Designing an antibody Fv against an AMP-binding enzyme C-terminal domain

The target is an AMP-binding enzyme C-terminal domain-containing protein from an Actinomycetes bacterium, and the sequence shown may be just one domain of it. Its site is made mostly of loops, with a little strand and helix.

Target: MDRESDMILSGGVNIYPREIEDALLLHPEIVEVAVVGRPSREWGEEVVAYVVTNSSRPVEQLVAEAIGDVAPYKRPRQTFLVESLPRNSTGKLLKRELRDQAAATGTTPEVSA

Starting Fv: VH: EVQLVESGGGLVQPGGSLRLSCAASEFTISSSFMSWVRQAPGKGLEWVSVIAPGDLTNYADSVKGRFTISRDSSKNTLYLQMNSLRAEDTAVYYCARQDEFLAFDYWGQGTLVTVSS VL: DIQMTQPPSPLFASVGDRVTITCRASQSIVSFLAWYQQKPGKAPKLLIYKASSLQSGVPSRFSGSGSETEFTLTISSLQPDDFATYYCQQGESLLWTFGQGTKVEIK

Structure prediction before any mutation:
Amino acid sequence: MDRESDMILSGGVNIYPREIEDALLLHPEIVEVAVVGRPSREWGEEVVAYVVTNSSRPVEQLVAEAIGDVAPYKRPRQTFLVESLPRNSTGKLLKRELRDQAAATGTTPEVSA
Amino acid sequence: EVQLVESGGGLVQPGGSLRLSCAASEFTISSSFMSWVRQAPGKGLEWVSVIAPGDLTNYADSVKGRFTISRDSSKNTLYLQMNSLRAEDTAVYYCARQDEFLAFDYWGQGTLVTVSS
Amino acid sequence: DIQMTQPPSPLFASVGDRVTITCRASQSIVSFLAWYQQKPGKAPKLLIYKASSLQSGVPSRFSGSGSETEFTLTISSLQPDDFATYYCQQGESLLWTFGQGTKVEIK
């Protein structure tokens, strides 16, 4: 298991993006998905999803249908509907680019007593 | 069966401090989300604070900066340090465990905190 | 913060009645909604989690339904033990909020 580069620590819990990606890909209207973490004031880090669909339905509805009975800290806090996922010339998904995009949308984890 | 027992409530003047304790049995407190929830006399339930398994904490805005949640894993005990107490902090304080869906599945009996001159 | 709204209290009912209590969220909470029963002088007791899942040991006359922003607790045939106050609670965020409660009283 390679958890260092892809793992998300949400609400104190280790989250593996592949678990969530696999669940989302079972939905017939979801074509591609990439799951990454971003900074979160509330959760420390939170799950976000980049989703390509073949549907005109709201992407959040599709995600809710697909993800089912997962804990709130595993559920994507925001879903981005995209036309395509970034890939290199060999077709490899460029998750680092998505993590950078997601980080720009996040919030700084709160430091409290 | 899971049990949570609160203690440390009492009468305190405004501006004072109090520390609540919650002794847990039949589960390991550090492996669960644990919260304090309070209920003012004749009023509804209000969530106060949480500590997550990885020690991430969060607070309701009404207590942020005045209250500190913590736990001692060796004693299997949850704490709430309450400083700068106000009359509106008067309530029964419940210790509660959260399940994996963050519902409060076990509650203690509560301990009464009265903040009055 | 996510505000949870329950209808005005009290709700008067008789033993045997079908009782329905609603709860509205100010924004989508998907299905992360729990229902609690509380009797005077006692701690709340979890009845329903995930909007519709019955907690172990809770009588089957209790059921929950709804998603997103609209949720319902139903007691199919009210029993004497069911006169209590009922609270909904959202579990979507780490800033958990409760409805103000709906007290079920004898008619």

Heavy-chain residues carry the prefix H:, light-chain residues L:, and target residues none. Numbering runs sequentially along each chain. All structures and effects described here come from computation, and none has been confirmed by experiment.

At the start, H:F33 rests against V13 and Y73, and H:L56 against G11 and W43. H:F101 and H:L102 cover the stretch from D69 to P72, while L:F32 meets P72 and R75. L:L94 holds E42 and W43. Salt bridges join L:K50 to D69, and L:E92 to R75 and R77. This design is the current lead until a mutant replaces it.

The first mutant, H:G54N with H:N58S, is predicted to impair binding. Both positions lie in CDR-H2, where the glycine grazes G12 and the asparagine grazes E42. The mutant cannot be placed reliably on the target, so its contacts are unknown, and the faint original ones do not explain the loss.

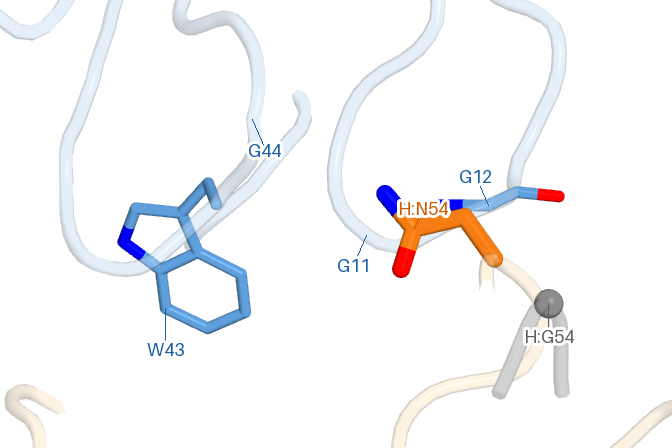
H:G54N near G11, G12, W43 and G44, with the old side chain gray, the new one orange and target residues blue. The close-ups each come from a single predicted structure, whose polar contacts are dashed; the discussion ignores those that don't recur across predictions.

H:G54H with H:Y59T is expected to enhance affinity. The histidine lies against L9 and G12 and hydrogen bonds to the G12 backbone, although H:F101 loses V70. Position H:59 has no stable contact before or after. The likely explanation is that the ring reaches surface that glycine cannot, but neither edit is tested alone. Both enter the current lead.

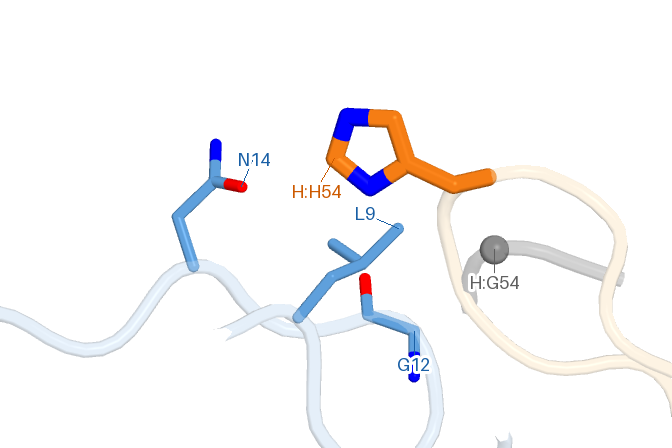
H:G54H beside L9, G12 and N14.

With H:A52V and H:L56V, predicted binding is much weaker. In CDR-H2, the alanine only brushes G11, whereas the leucine sits against G11 and W43. No dependable model of the complex emerges. A shorter valine at H:56 may fall short of the tryptophan.

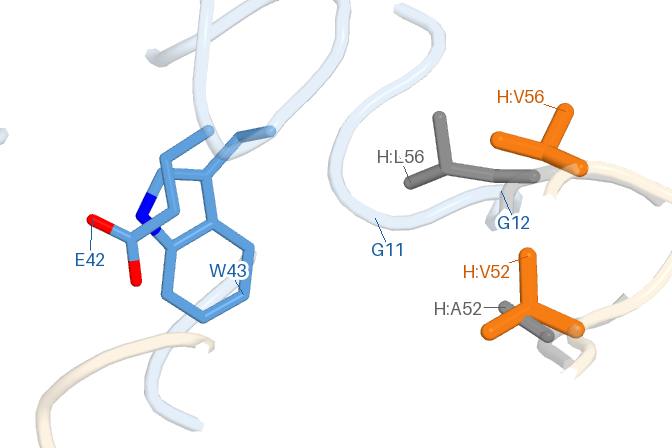
H:A52V and H:L56V overlaid on the current lead's pose, with G11, G12, E42 and W43.

Pairing H:S31D with H:L56V is computed to be unfavorable. The CDR-H1 serine has no lasting contact, and the mutant's placement is uncertain. Two losses now share H:L56V, which casts suspicion on shortening the leucine without proving the case.

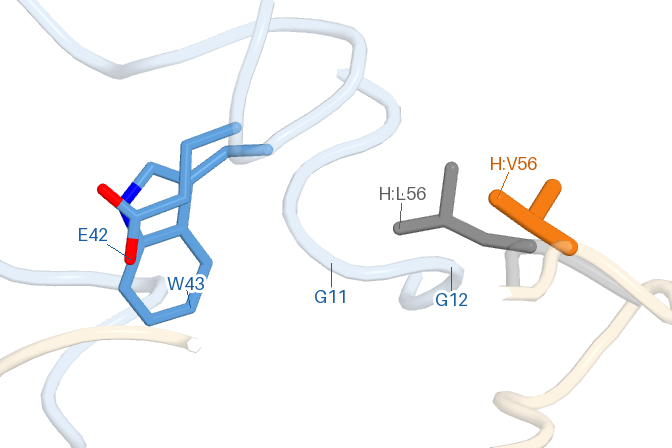
H:L56V overlaid on the current lead's pose, near G11, G12, E42 and W43.

H:F33W with H:F101S is expected to reduce affinity sharply. In the current lead, H:F33 of CDR-H1 contacts G11, V13 and Y73, and H:F101 of CDR-H3 contacts A71. The new contacts cannot be assigned. Tryptophan may crowd the first patch, or serine may leave the second without nonpolar cover.

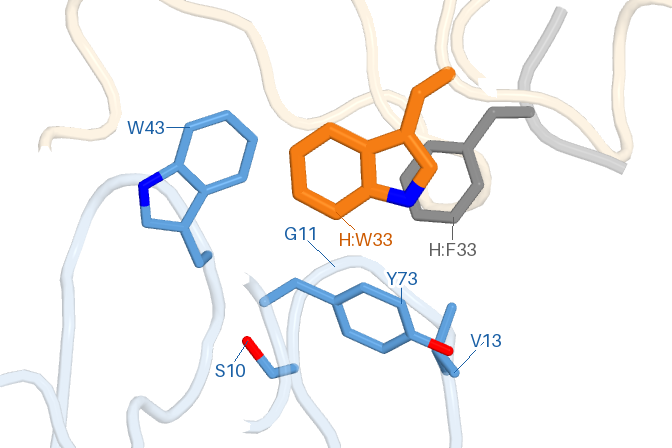
H:F33W among S10, G11, V13, W43 and Y73.

In CDR-L3, L:E92W with L:L95P is predicted to impair binding severely. The glutamate pairs with R75 and R77 and also makes a backbone hydrogen bond to R77, while the leucine only skims E42. The mutant has no settled orientation. Tryptophan cannot balance the arginines' charge, and proline may distort the loop.

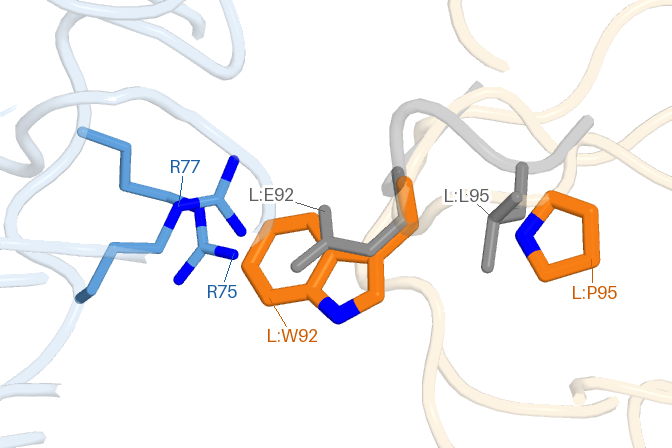
L:E92W and L:L95P superimposed on the current lead's pose, with R75 and R77.

Combining H:A52T and L:L94F is computed to be strongly unfavorable. H:A52 hardly reaches G11, but L:L94 in CDR-L3 nestles against E42 and W43 and makes a backbone hydrogen bond to E42. A rigid ring may fit there less well than leucine, though the mutant gives no trustworthy structure to check this against.

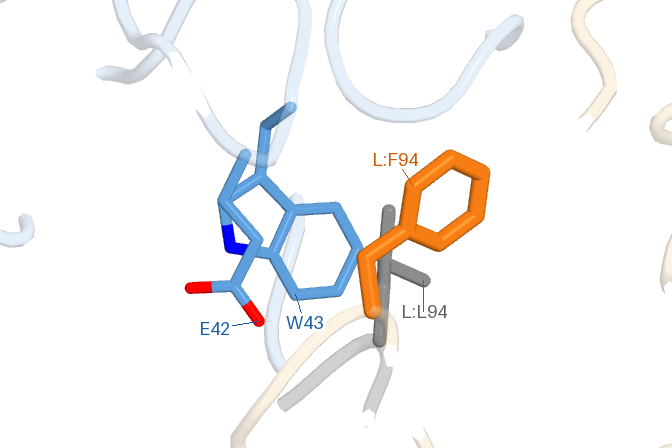
L:L94F next to E42 and W43.

For L:F32P with L:L95P, predicted binding is far weaker. The CDR-L1 phenylalanine lies over A71 and P72 at this stage, and L:L95 is marginal to E42. The new arrangement is unresolved. Losing the aromatic face could be costly, as could restricting two loop backbones with proline.

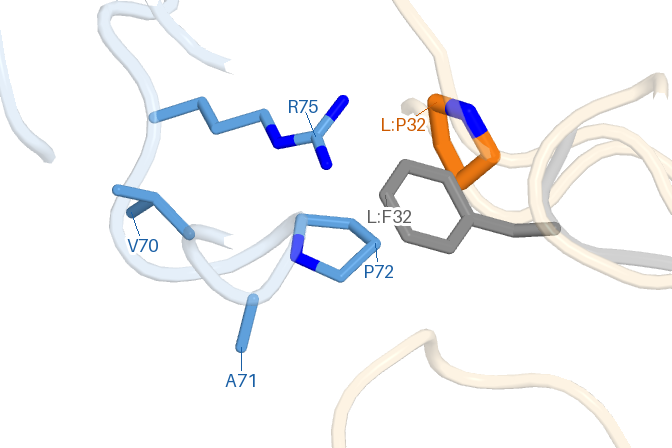
L:F32P facing V70, A71, P72 and R75.

H:F33M with L:W96S is expected to enhance affinity greatly. The methionine gives up the ring's contacts with V13 and Y73 and only brushes G11, while L:96 in CDR-L3 has no consistent contact in either form. Elsewhere, H:P53 gains G12, L:F32 gains D69, and H:N58 forms a hydrogen bond to the E42 backbone. The hydrogen bonds from H:H54 to G12 and from L:E92 to R77 disappear. Local contacts do not explain the gain, but removing aromatic bulk may let the loops settle differently. The current lead takes both edits.

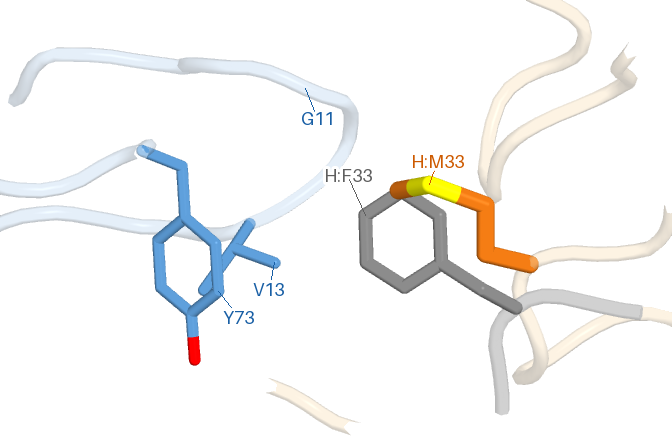
H:F33M with G11, V13 and Y73.

On this new background, H:A52V with H:L56V is predicted to impair binding heavily. The alanine still grazes G11, the leucine still meets G11 and W43, and the mutant again lacks a reliable placement. The adjusted interface seems no more tolerant of this pair.

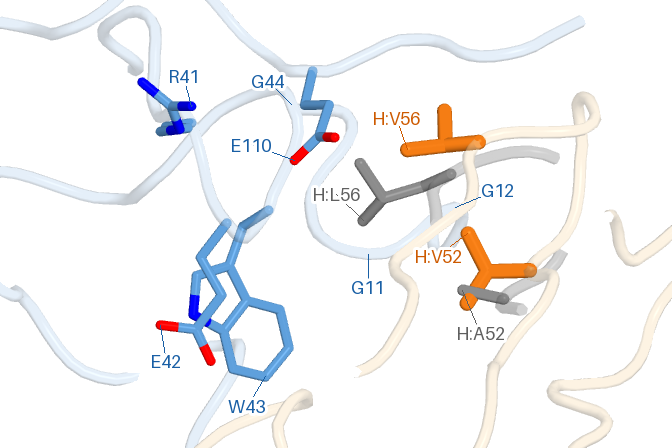
H:A52V and H:L56V near G11, G12, E42, W43 and G44.

L:F32I with L:G91N is computed to be highly unfavorable. L:F32 now spans D69, V70, P72 and R75, and L:G91 in CDR-L3 just reaches P72. With no credible bound structure, we can only infer that isoleucine covers less than the flat ring, or that asparagine crowds the space glycine leaves.

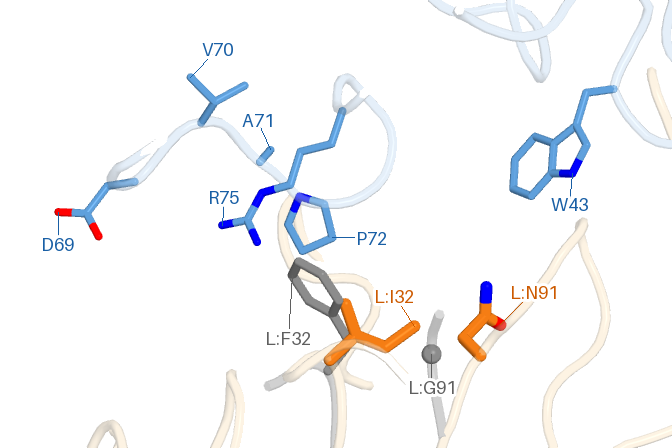
L:F32I and L:G91N with W43, D69, V70, A71, P72 and R75.

With H:S32Y and H:A52V, predicted binding is much weaker. H:S32 in CDR-H1 makes no regular contact, and H:A52 remains at the edge of G11. The mutant's position is undetermined, and these sparse contacts offer no explanation.

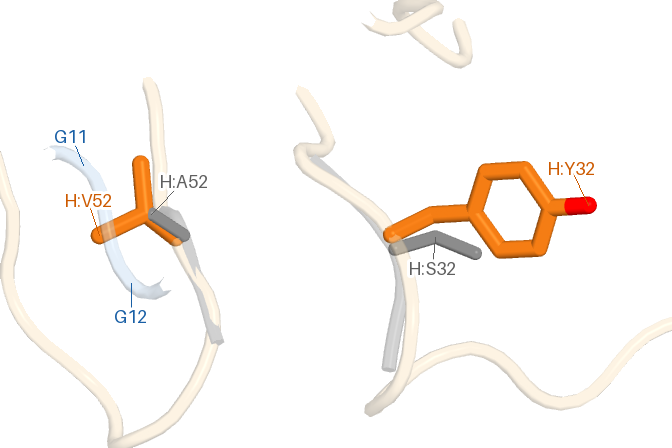
H:S32Y and H:A52V laid over the current lead's pose, with G11 and G12.

H:A52V with H:A103H is predicted to improve binding. Valine turns alanine's glancing approach to G11 into close packing, and H:L56 trades G11 for G44 while keeping W43. Neither residue at H:103 in CDR-H3 holds a target contact, so any effect there is probably indirect. Valine evidently can fit at H:52, which suggests that its earlier losses reflect its partner edits or a need for H:H103. Both edits join the current lead.

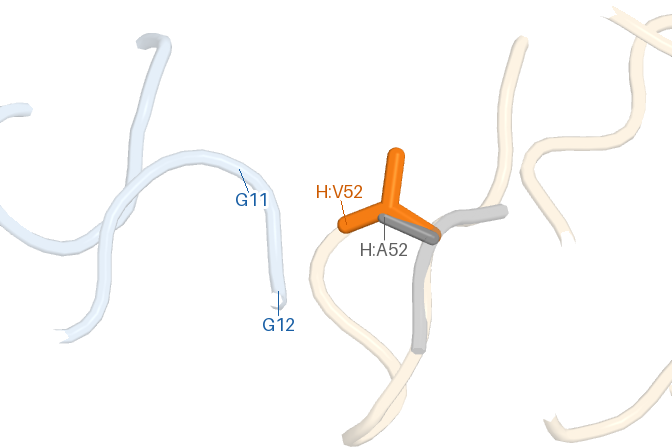
H:A52V beside G11 and G12.

H:L56D with L:L95K is expected to reduce affinity greatly. H:L56 lies against W43 and G44, while L:L95 only skirts E42. The mutant's contacts remain unclear. Aspartate is plausibly a poor partner for the tryptophan ring, and any attraction between lysine and E42 does not rescue the pair.

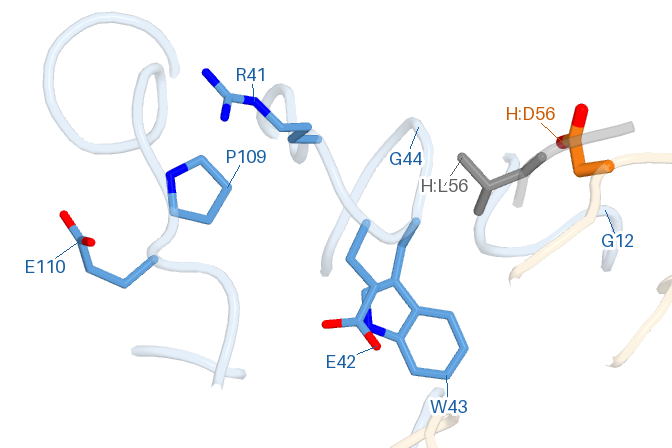
H:L56D near R41, E42, W43, G44 and E110.

H:V52H with H:N58Q is computed to be very unfavorable. The valine contacts G11, and the asparagine both touches E42 and hydrogen bonds to its backbone. No convincing complex is obtained. Both replacements are larger, so histidine may crowd G11 and glutamine may overshoot the hydrogen bond.

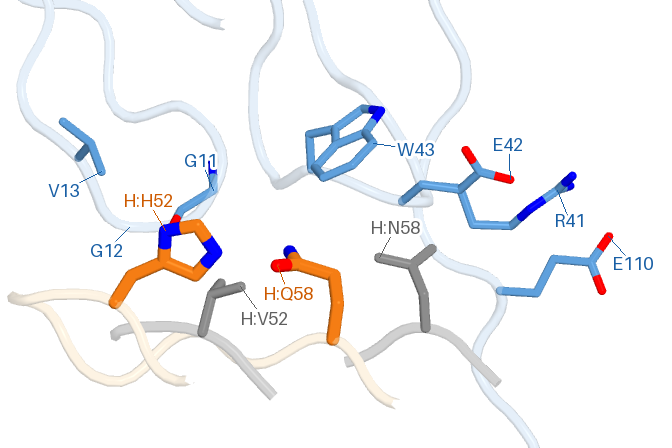
H:V52H and H:N58Q with G11, G12, R41, E42 and W43.

For H:D55T with H:N58G, predicted binding is far weaker. H:D55 in CDR-H2 makes a backbone hydrogen bond to S112, and H:N58 engages E42. The mutant cannot be positioned with confidence. Glycine removes the amide that bonds to E42, and threonine may change the turn facing S112, so either could contribute.

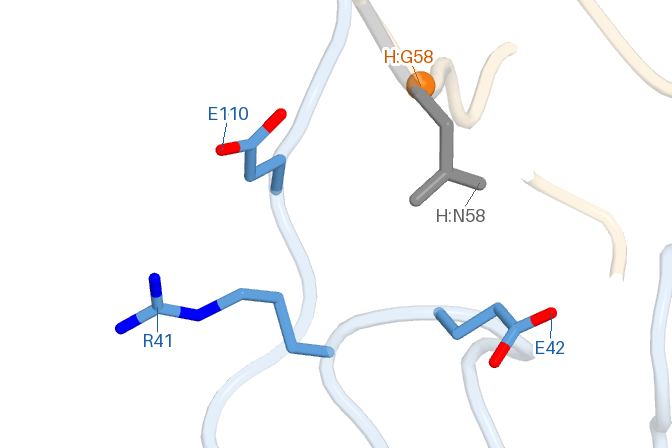
H:N58G overlaid on the current lead's pose, with R41, E42 and E110.

The best design carries H:F33M, H:A52V, H:G54H, H:Y59T, H:A103H and L:W96S. Its predicted binding is far stronger than that of the starting Fv, and its interface is modelled with confidence.

Final Fv: VH: EVQLVESGGGLVQPGGSLRLSCAASEFTISSSMMSWVRQAPGKGLEWVSVIVPHDLTNTADSVKGRFTISRDSSKNTLYLQMNSLRAEDTAVYYCARQDEFLHFDYWGQGTLVTVSS VL: DIQMTQPPSPLFASVGDRVTITCRASQSIVSFLAWYQQKPGKAPKLLIYKASSLQSGVPSRFSGSGSETEFTLTISSLQPDDFATYYCQQGESLLSTFGQGTKVEIK

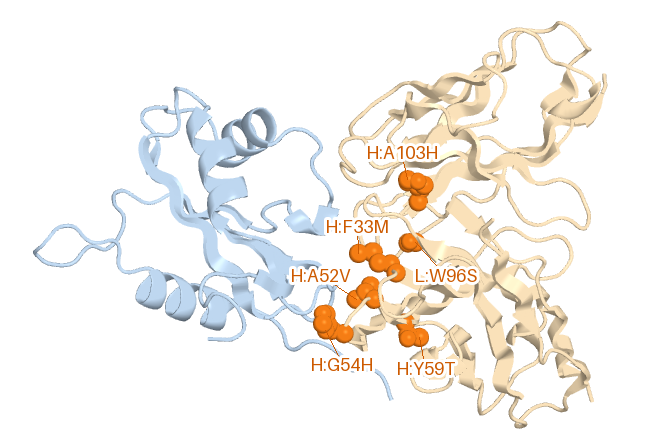
The whole final complex, with the target pale blue, the binder pale orange and side chains that differ from the start as orange spheres.

The predictions favor a CDR-H2 that fits closely along the target. Compact H:V52 meets G11, H:P53 meets G12, and the H:H54 ring covers L9 and G12. Full-length leucines at H:56 and L:94 flank W43, while H:N58, L:S93 and the L:L94 backbone hydrogen bond to E42. At the target's tail, H:D55 and H:T57 meet S112, and the framework residues H:K64 and H:T68 meet E110 and A113, respectively.

From D69 to R77, the predictions favor nonpolar cover from H:M33, which now reaches Y73, together with H:F101, H:L102, L:V30 and aromatic L:F32. Complementary charges border this patch, with L:K50 opposite D69 and L:E92 opposite R77. Reduced bulk at H:33 and L:96 is favored as a pair.

The predictions argue against shortening or charging H:L56, replacing H:N58, removing the L:F32 ring or the L:E92 charge, enlarging H:33 or L:94, and introducing proline at L:32 or L:95. Each of these cautions is an inference from paired edits.